# Fitting a helical minibinder to a mycobacterial polyketide cyclase

The site on this Mycobacterium polyketide cyclase posed a problem of mixed chemistry. Leucines and phenylalanines from helical, strand and loop segments offered a broad nonpolar surface, but among them lay positively charged arginines and loop backbone groups able to form hydrogen bonds. A binder had to cover the greasy parts while accommodating the polar ones.

Target sequence: MRPASAAAQARTGATPDTVYALLCDASSWPTWIDVDSVNLEAEGRDGGESVGAVRVFRFRRLGLKFTTRERIVELAPSRRFGYELVSGLPLPDYRAVVDLAPSAEGGTVINWSGSWLPKPGTGFLTELAIARLYRQFSQGLARKAAGL

Starting binder, 89 residues: QEIDFDELLRLFEFFAKEYKKKPKNSDVTDKIVDLFFDFLFIFNNNKEDDTFSFDEFLKEVGRYDEELKELFLKFLKKDDDDDFDEVEQ

Predicted starting complex, target first:
Amino acid sequence: MRPASAAAQARTGATPDTVYALLCDASSWPTWIDVDSVNLEAEGRDGGESVGAVRVFRFRRLGLKFTTRERIVELAPSRRFGYELVSGLPLPDYRAVVDLAPSAEGGTVINWSGSWLPKPGTGFLTELAIARLYRQFSQGLARKAAGL
Amino acid sequence: QEIDFDELLRLFEFFAKEYKKKPKNSDVTDKIVDLFFDFLFIFNNNKEDDTFSFDEFLKEVGRYDEELKELFLKFLKKDDDDDFDEVEQ
């Protein structure tokens, strides 16, 4: 079974510190992505939203309410925010990273990428779906950081 | 009649692949992908039932996009004669 993957990139004039602060603030996420709420369900090993923290996303699709859970698995200040899916979607071994780099033009380049083990025959559609999601997330983050 | 998650996945993947081959149908492909993602959540979070009635599926598709509902209906009705009908191209 070959892993599936997706990636998207966005650019913002905001600094990597500003972008990273938004990623690490669960309560900010509803202001730049289409979800109802994001709450900390479990604190990380160093407290708060540190590595090991579990976030609960609540949102609506087709008028129905849904919940997903994600665990923070890697943090490198102003450079990388890594997480994995705990529950809420059938995407085995889903792991994602948001990499932040200084832009040659100033500001930040946001690289959102991930991988998972799809059911046989479904890799194409899940790659399209997740790539679209990453485009929406990275663009929302870029806009939010720029306009605060 | 009932439709399970695997049948639904294959149906969505079939349509996404067919419509992606036609450049001016990119909006339809995006709608198919969005709807598929929505149904991923529905099936994964089903509390008591890992199947979905076909009528309920079509109702939700129609609320999202009526043209897409008609496309699914035509595709599924051609099961018996083995021909795919692309009237909505």

In the starting model, the binder's first helix lay against the target's T122, F124 and L125. Its second helix ran from target R132, past A129, to L89, P90 and the strand residues F59 and F66, while its third touched target L62.

All structures and outcomes below were computed, and none was tested experimentally. A script chose the mutations, always in the binder, and each step was compared with the baseline, the best design up to that point.

## Step 1: F84Y

F84, in the binder's fourth helix, had no stable contact with the target. Adding a hydroxyl to its ring left the ranking essentially unchanged, and the baseline stayed. Y84 also lay away from the interface, which probably explains the indifference, although binder E13 lost its contacts with target T122 in this model.

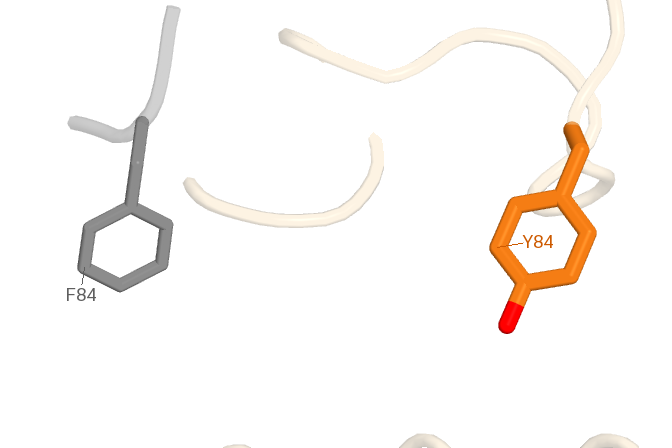
F84Y with the old binder laid onto the new pose and no target residue near enough to draw; close-ups show old side chains in gray, new ones in orange and target residues in blue. Each close-up shows one of several predicted models, with close polar atoms joined by dashes; only those that persist from model to model count as bonds in the text.

## Step 2: D38N

D38, in the second helix, formed a salt bridge with target R61 and rested against L62. The mutant underperformed in silico and was dropped. It yielded no reliable model of the complex, so its contacts could not be read. Asparagine has nearly the shape of aspartate but no charge, which suggests that the pairing with the arginine mattered.

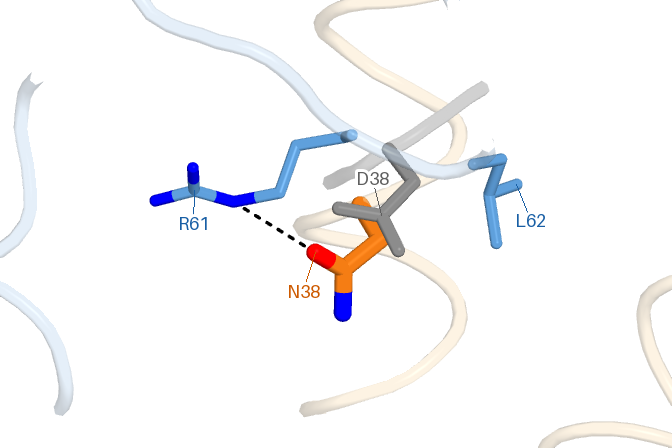
D38N beside target R61 and L62.

## Step 3: F36L

The ring of F36, also in the second helix, lay against target L125, T126 and A129. With leucine there, the design ranked worse and was set aside. Its placement on the target was uncertain. Leucine is nonpolar too, but it may have lacked the broad, flat face needed to cover this stretch of helix.

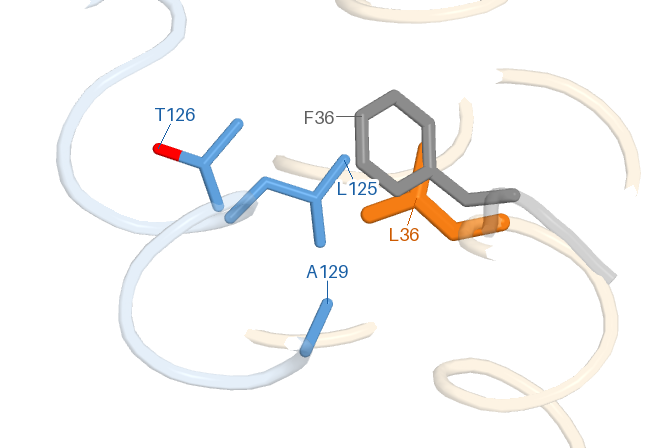
F36L with target L125, T126 and A129.

## Step 4: F37Y

Next along the helix, F37 touched target R61, L89, A129, I130 and L133. Predicted affinity held about level with tyrosine, and the baseline was retained. Y37 kept R61, A129 and L133 but left L89 and I130, and binder N44 lost its hydrogen bond to the backbone of target G88. The position apparently tolerated a hydroxyl on its ring without profiting from it.

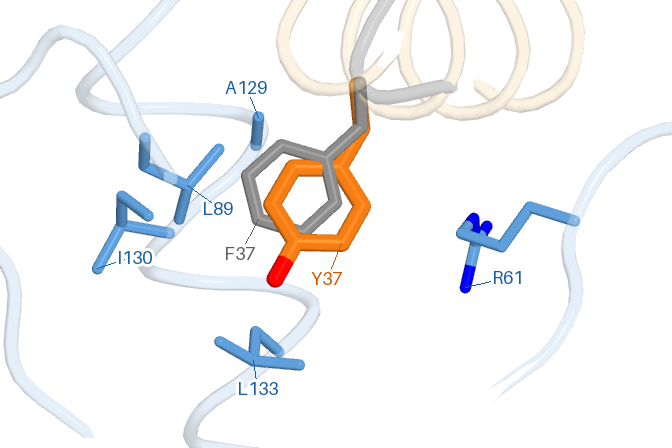
F37Y among target R61, L89, A129, I130 and L133.

## Step 5: F12I

F12, in the first helix, leaned on target L125. Predicted affinity decreased with isoleucine, so phenylalanine stayed. No dependable binding arrangement emerged. The shorter, β-branched side chain may have reached L125 poorly or supported the binder's own fold less well.

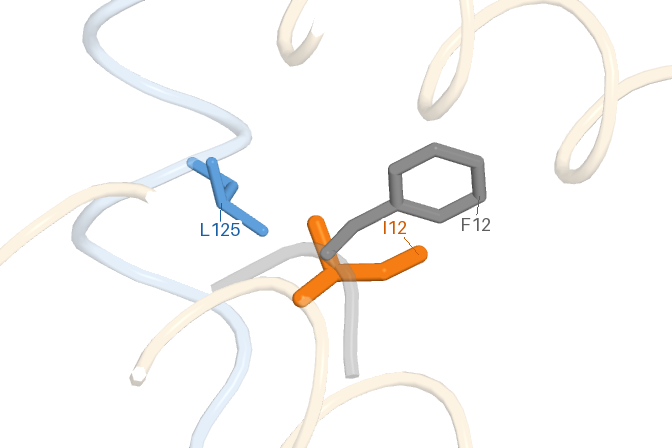
F12I next to target L125.

## Step 6: E13N

The neighbouring E13 touched target T122 and F124 and hydrogen-bonded to the T122 backbone. The asparagine variant outperformed the starting design in silico and became the baseline.

N13 bonded instead to the backbone of target G121 and lay against L125. Binder F5 gained target T122 and binder L9 gained G121, while binder F36 lost A129. A short, neutral amide can both donate and accept hydrogen bonds, and it plausibly let the first helix settle more comfortably against this loop.

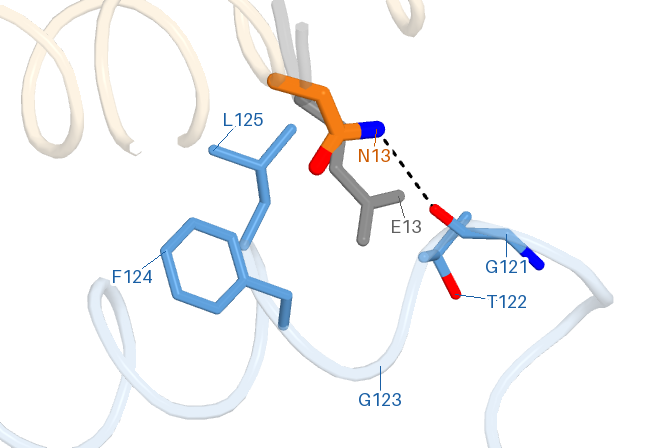
E13N alongside target G121, T122, F124 and L125.

## Step 7: N44A

In the second helix, N44 hydrogen-bonded to the backbone of target G88 and rested on L89 and P90. Trimming it to alanine made the modelled interaction weaker, and the mutation was discarded. The complex could not be modelled with confidence. A methyl group was perhaps too small to hold this end of the helix against the loop.

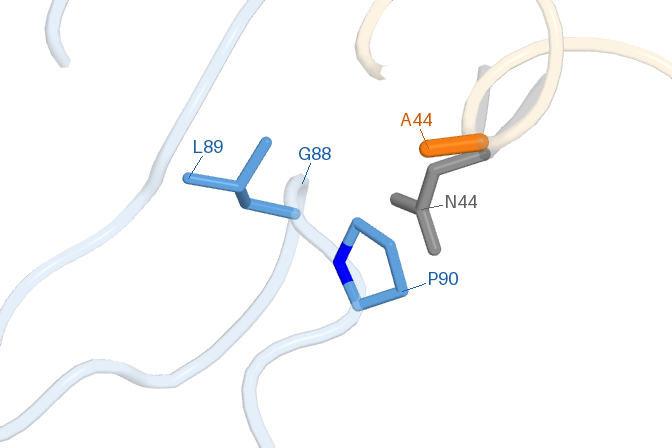
N44A by the target loop of G88, L89 and P90.

## Step 8: F41L

F41 reached from the second helix to target F59, R61, F66, T68 and L89. Predicted affinity increased with leucine, and the mutation joined E13N in the baseline.

L41 kept F59, F66 and L89 but gave up R61 and T68. Binder F5 also lost target T122, and binder L40 lost L89. The gain despite these losses suggests that fit counted for more than reach: leucine may have occupied the nonpolar hollow with less crowding than a rigid ring.

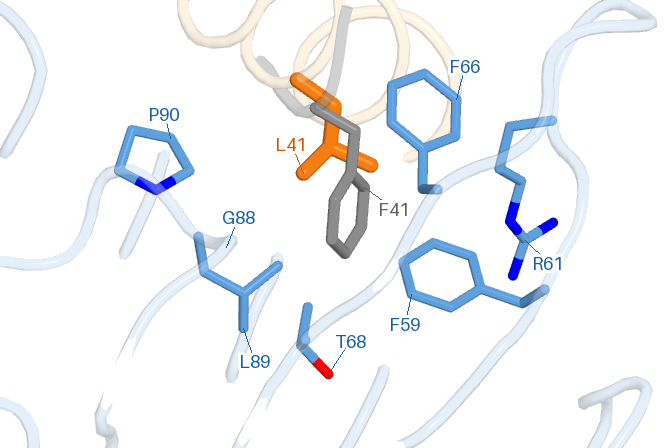
F41L with target F59, R61, F66, T68 and L89.

## Step 9: L9P/D30F

L9, in the first helix, touched target G121 and T122, while D30, in the second, formed salt bridges with target R132 and R135. The double mutant ranked worse and was not kept.

P9 made no lasting contact, and F30 lay against R132 with no charge to pair with it. Binder F12 gained target T122 and binder Y19 gained F124 and L128, hinting at a shifted first helix. Proline's disruption of helices and the lost salt bridges were both plausible causes, and this step could not separate them.

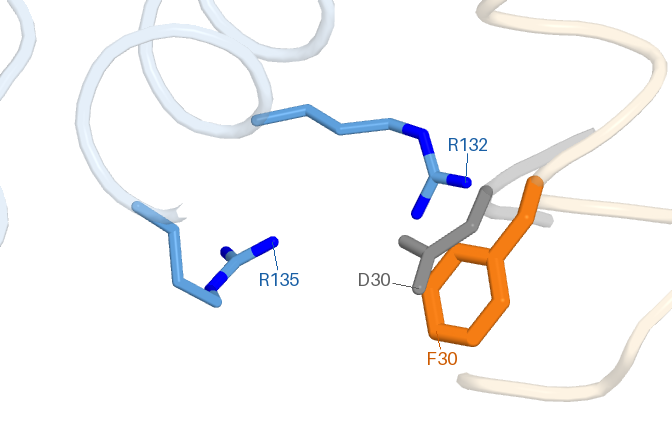
D30F facing target R132 and R135.

## Step 10: N13D/L41V

N13 held the backbone of target G121 and touched L125, and L41 sat against target F59, F66 and L89. Predicted affinity decreased sharply, leaving the baseline as it was.

D13 only grazed F124 and L125 and had no bond to G121, while V41 kept F59 and F66 but lost L89. Aspartate has no side-chain hydrogen to donate to a backbone carbonyl, and valine is shorter than leucine. Either or both could have been responsible.

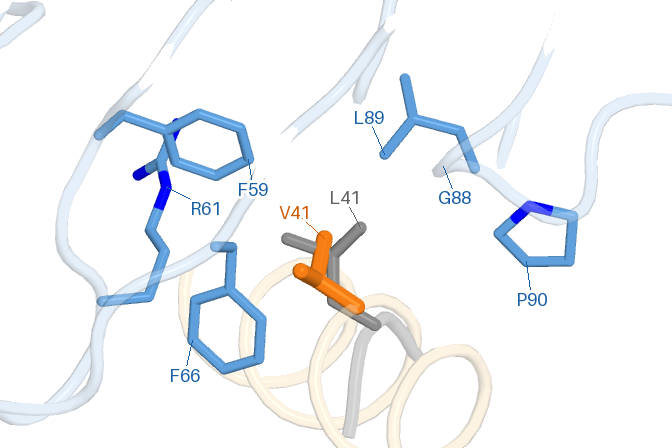
L41V near target F59, F66 and L89.

## Step 11: N13K

Here N13, with its bond to target G121 and contact with L125, was changed alone. Lysine underperformed in silico, so asparagine remained. K13 preserved both interactions, and binder F5 gained target T122, so the contacts did not explain the decline. Fixing a long, flexible, charged side chain beside a nonpolar surface may have carried a cost.

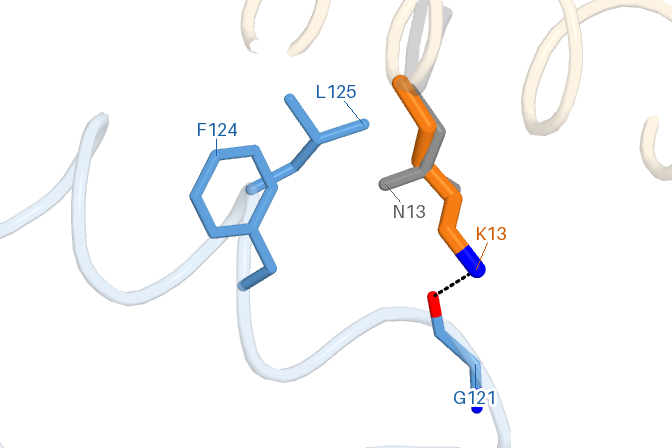
N13K with target G121, F124 and L125.

## Step 12: F36V

In this baseline, F36 rested on target T122 and L125. The modelled interaction became much weaker with valine, and the variant was abandoned.

V36 retained only L125. Binder D34 and F37 picked up target R61, while binder V33 exchanged A129 for R132 and binder L9 lost G121. A small, β-branched residue probably left space unfilled and let the helix shift, consistent with the earlier result for leucine.

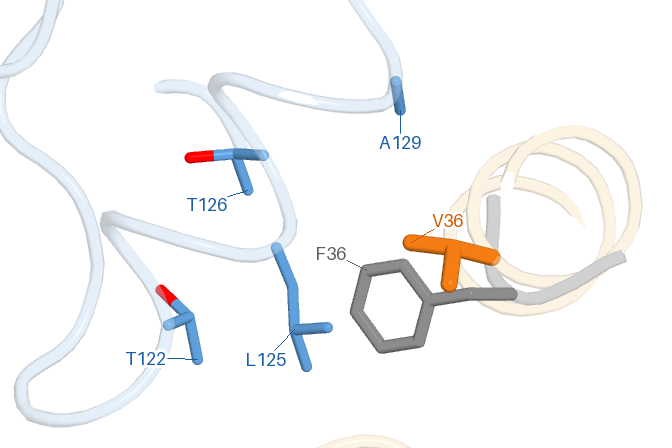
F36V opposite target T122, L125, T126 and A129.

## Step 13: N44Y

By this stage N44 touched only target P90, without its earlier hydrogen bond. Tyrosine ranked about the same and was not adopted. Y44 spread across target G88, L89 and P90, while binder L41 lost L89. The loop seemed able to accept quite different side chains provided they reached it, though wider coverage brought no net predicted benefit.

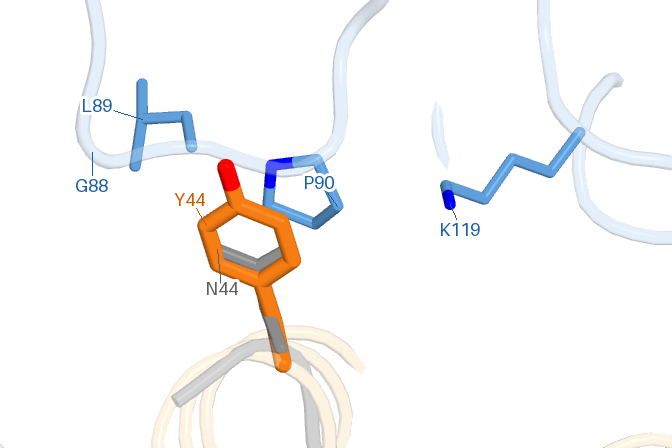
N44Y against target G88, L89 and P90.

## Step 14: V33H/N45I

These residues lay toward opposite ends of the second helix, V33 against target L128 and A129, and N45 against target F66. The pair underperformed badly in silico and was dropped. No trustworthy model of the complex resulted. Histidine may have been too bulky and polar for valine's place, or isoleucine may have fitted poorly beside F66; neither was tried alone.

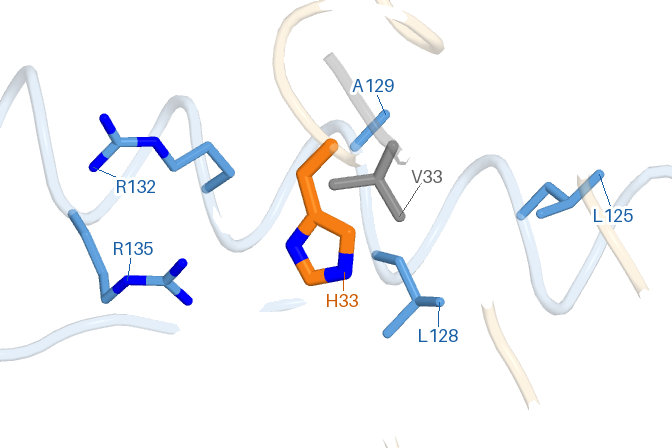
V33H with target L125, L128, A129 and R132.

## Step 15: L40M/E60K

L40, in the second helix, touched target P90, while E60, in the third, just brushed target L62. Together the mutations made the modelled interaction stronger, and both entered the baseline.

M40 kept P90 and extended to target T122 and T126, whereas K60 only skimmed L62 and L64. Binder F5 regained target T122, and binder R63 met L62 as binder F39 left it. Methionine's long, flexible chain may have helped by bridging the target's loop and helix. The charge reversal at position 60 could also have contributed, so the credit belonged to the pair.

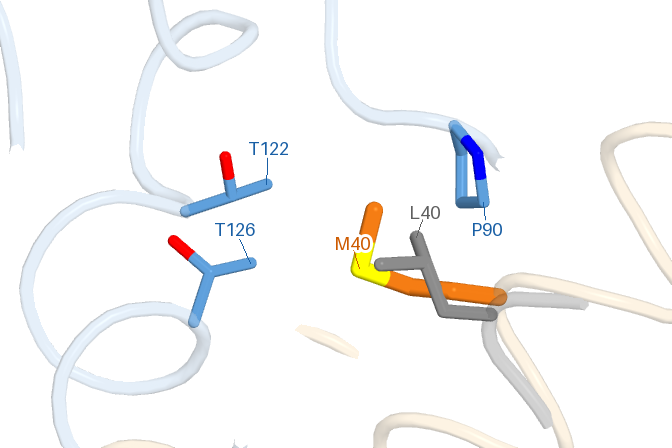
L40M between target P90, T122 and T126.

## Step 16: F36Y

F36 now lay against target L125 alone. Predicted affinity decreased with tyrosine, and the baseline stood.

Y36 kept L125 and formed a hydrogen bond to target T126, and binder N44 recovered its bond to G88. However, binder F37 lost target L91 and I130, and binder M40 lost T122. The hydroxyl appeared to win its bond at the expense of neighbouring nonpolar packing.

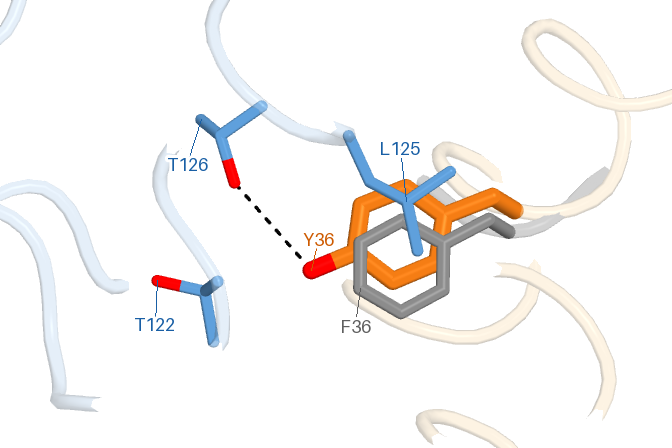
F36Y beside target T122, L125 and T126.

## Step 17: N44G

This mutation removed the side chain with which N44 touched target P90. The design ranked far worse and was discarded.

G44 made only glancing contact with target G88, L89 and P90. Despite some new packing elsewhere, binder L9 lost target G121, K20 lost L128, and D30 lost its salt bridge to R135. As with alanine, too little side chain probably remained to meet the loop, and glycine may also have loosened the helix.

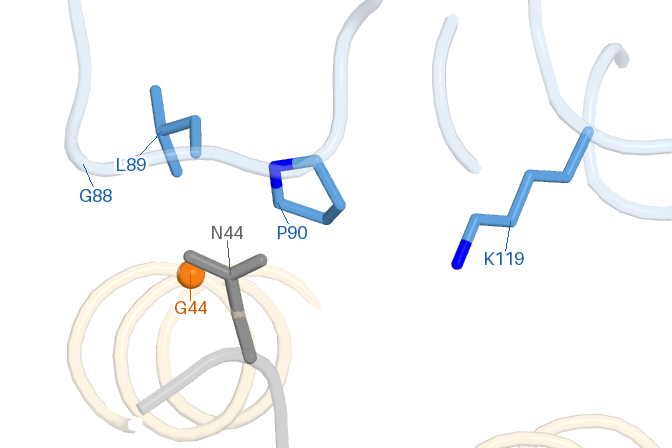
N44G near target G88, L89 and P90.

## Step 18: L41F

L41, seated against target F59, F66 and L89, was returned to the original phenylalanine. The reversion underperformed in silico, so leucine stayed.

F41 added target T68, and binder F39 and I42 gained L62 and F66 respectively, but binder F37 lost L91 and M40 lost T122. This agreed with step 8 and suggested that the larger ring disturbed how its neighbours sat.

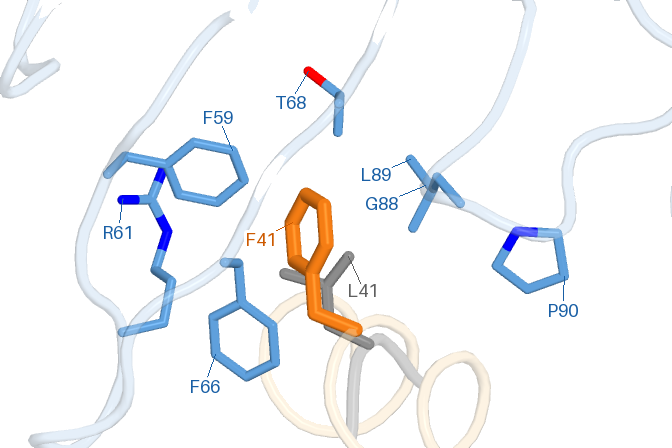
L41F among target F59, F66, T68 and L89.

## Step 19: L41W

Tryptophan replaced L41 in the same hollow of target F59, F66 and L89. Predicted affinity decreased steeply, and the mutation was not carried forward.

W41 kept those partners and reached target T68 and G88 as well. Yet binder F37 lost target L91, K20 lost L128, and D30 lost its salt bridge to R135. The bulky indole may have wedged the helix into a poorer position, with effects felt across the interface.

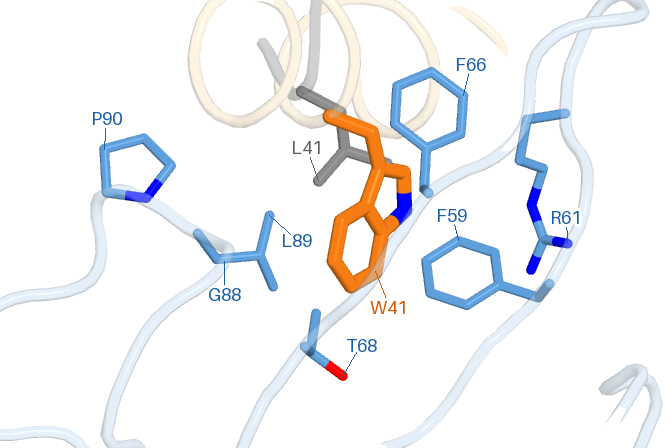
L41W with target F59, F66, T68, G88 and L89.

## The resulting design

The best design was the baseline set in step 15, carrying E13N/L40M/F41L/E60K. It ranked far better than the starting binder, and its interface was predicted with confidence.

Final sequence: QEIDFDELLRLFNFFAKEYKKKPKNSDVTDKIVDLFFDFMLIFNNNKEDDTFSFDEFLKKVGRYDEELKELFLKFLKKDDDDDFDEVEQ

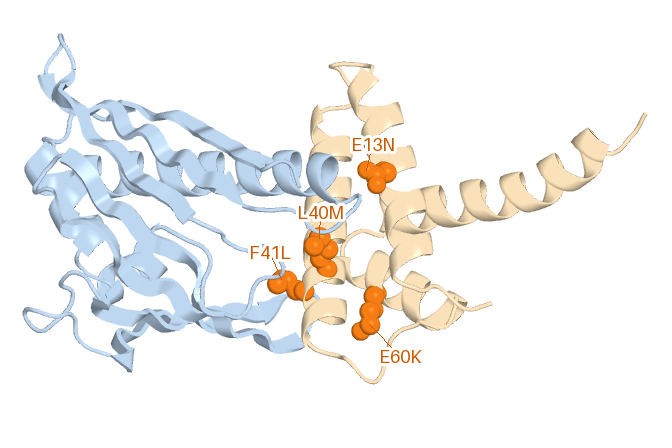
The whole final complex, with the target in pale blue, the binder in pale orange and side chains that differ from the start as orange spheres.

## What this target wants from a binder

The predictions favored a nonpolar core on the binder's second helix, with closely matched side-chain sizes. Position 36 preferred phenylalanine against target L125 over leucine, valine or tyrosine. Position 37, against target L89, L91, A129 and I130, accepted phenylalanine or tyrosine. Position 41 did best with leucine among target F59, F66 and L89. Methionine at 40 spanned target P90, T122 and T126, though its benefit was seen only together with K60. Position 44 needed enough side chain to meet target P90, which asparagine and tyrosine both supplied.

Around that core, the models favored phenylalanine at 12 and a neutral asparagine at 13, bonded to the backbone of target G121. Binder aspartates met the target's arginines: D38 paired with R61, D34 with R132, and D30 with R132 and R135. Of these, only D38 was changed alone, and removing its charge lowered predicted affinity.

The predictions argued against aromatic bulk at 41, alanine or glycine at 44, isoleucine at 12, and glutamate or lysine at 13. L9P/D30F, N13D/L41V and V33H/N45I were disfavored as pairs, with individual blame unresolved. An added contact or hydrogen bond was no guarantee of a stronger modelled interaction, particularly when neighbouring residues lost their own packing.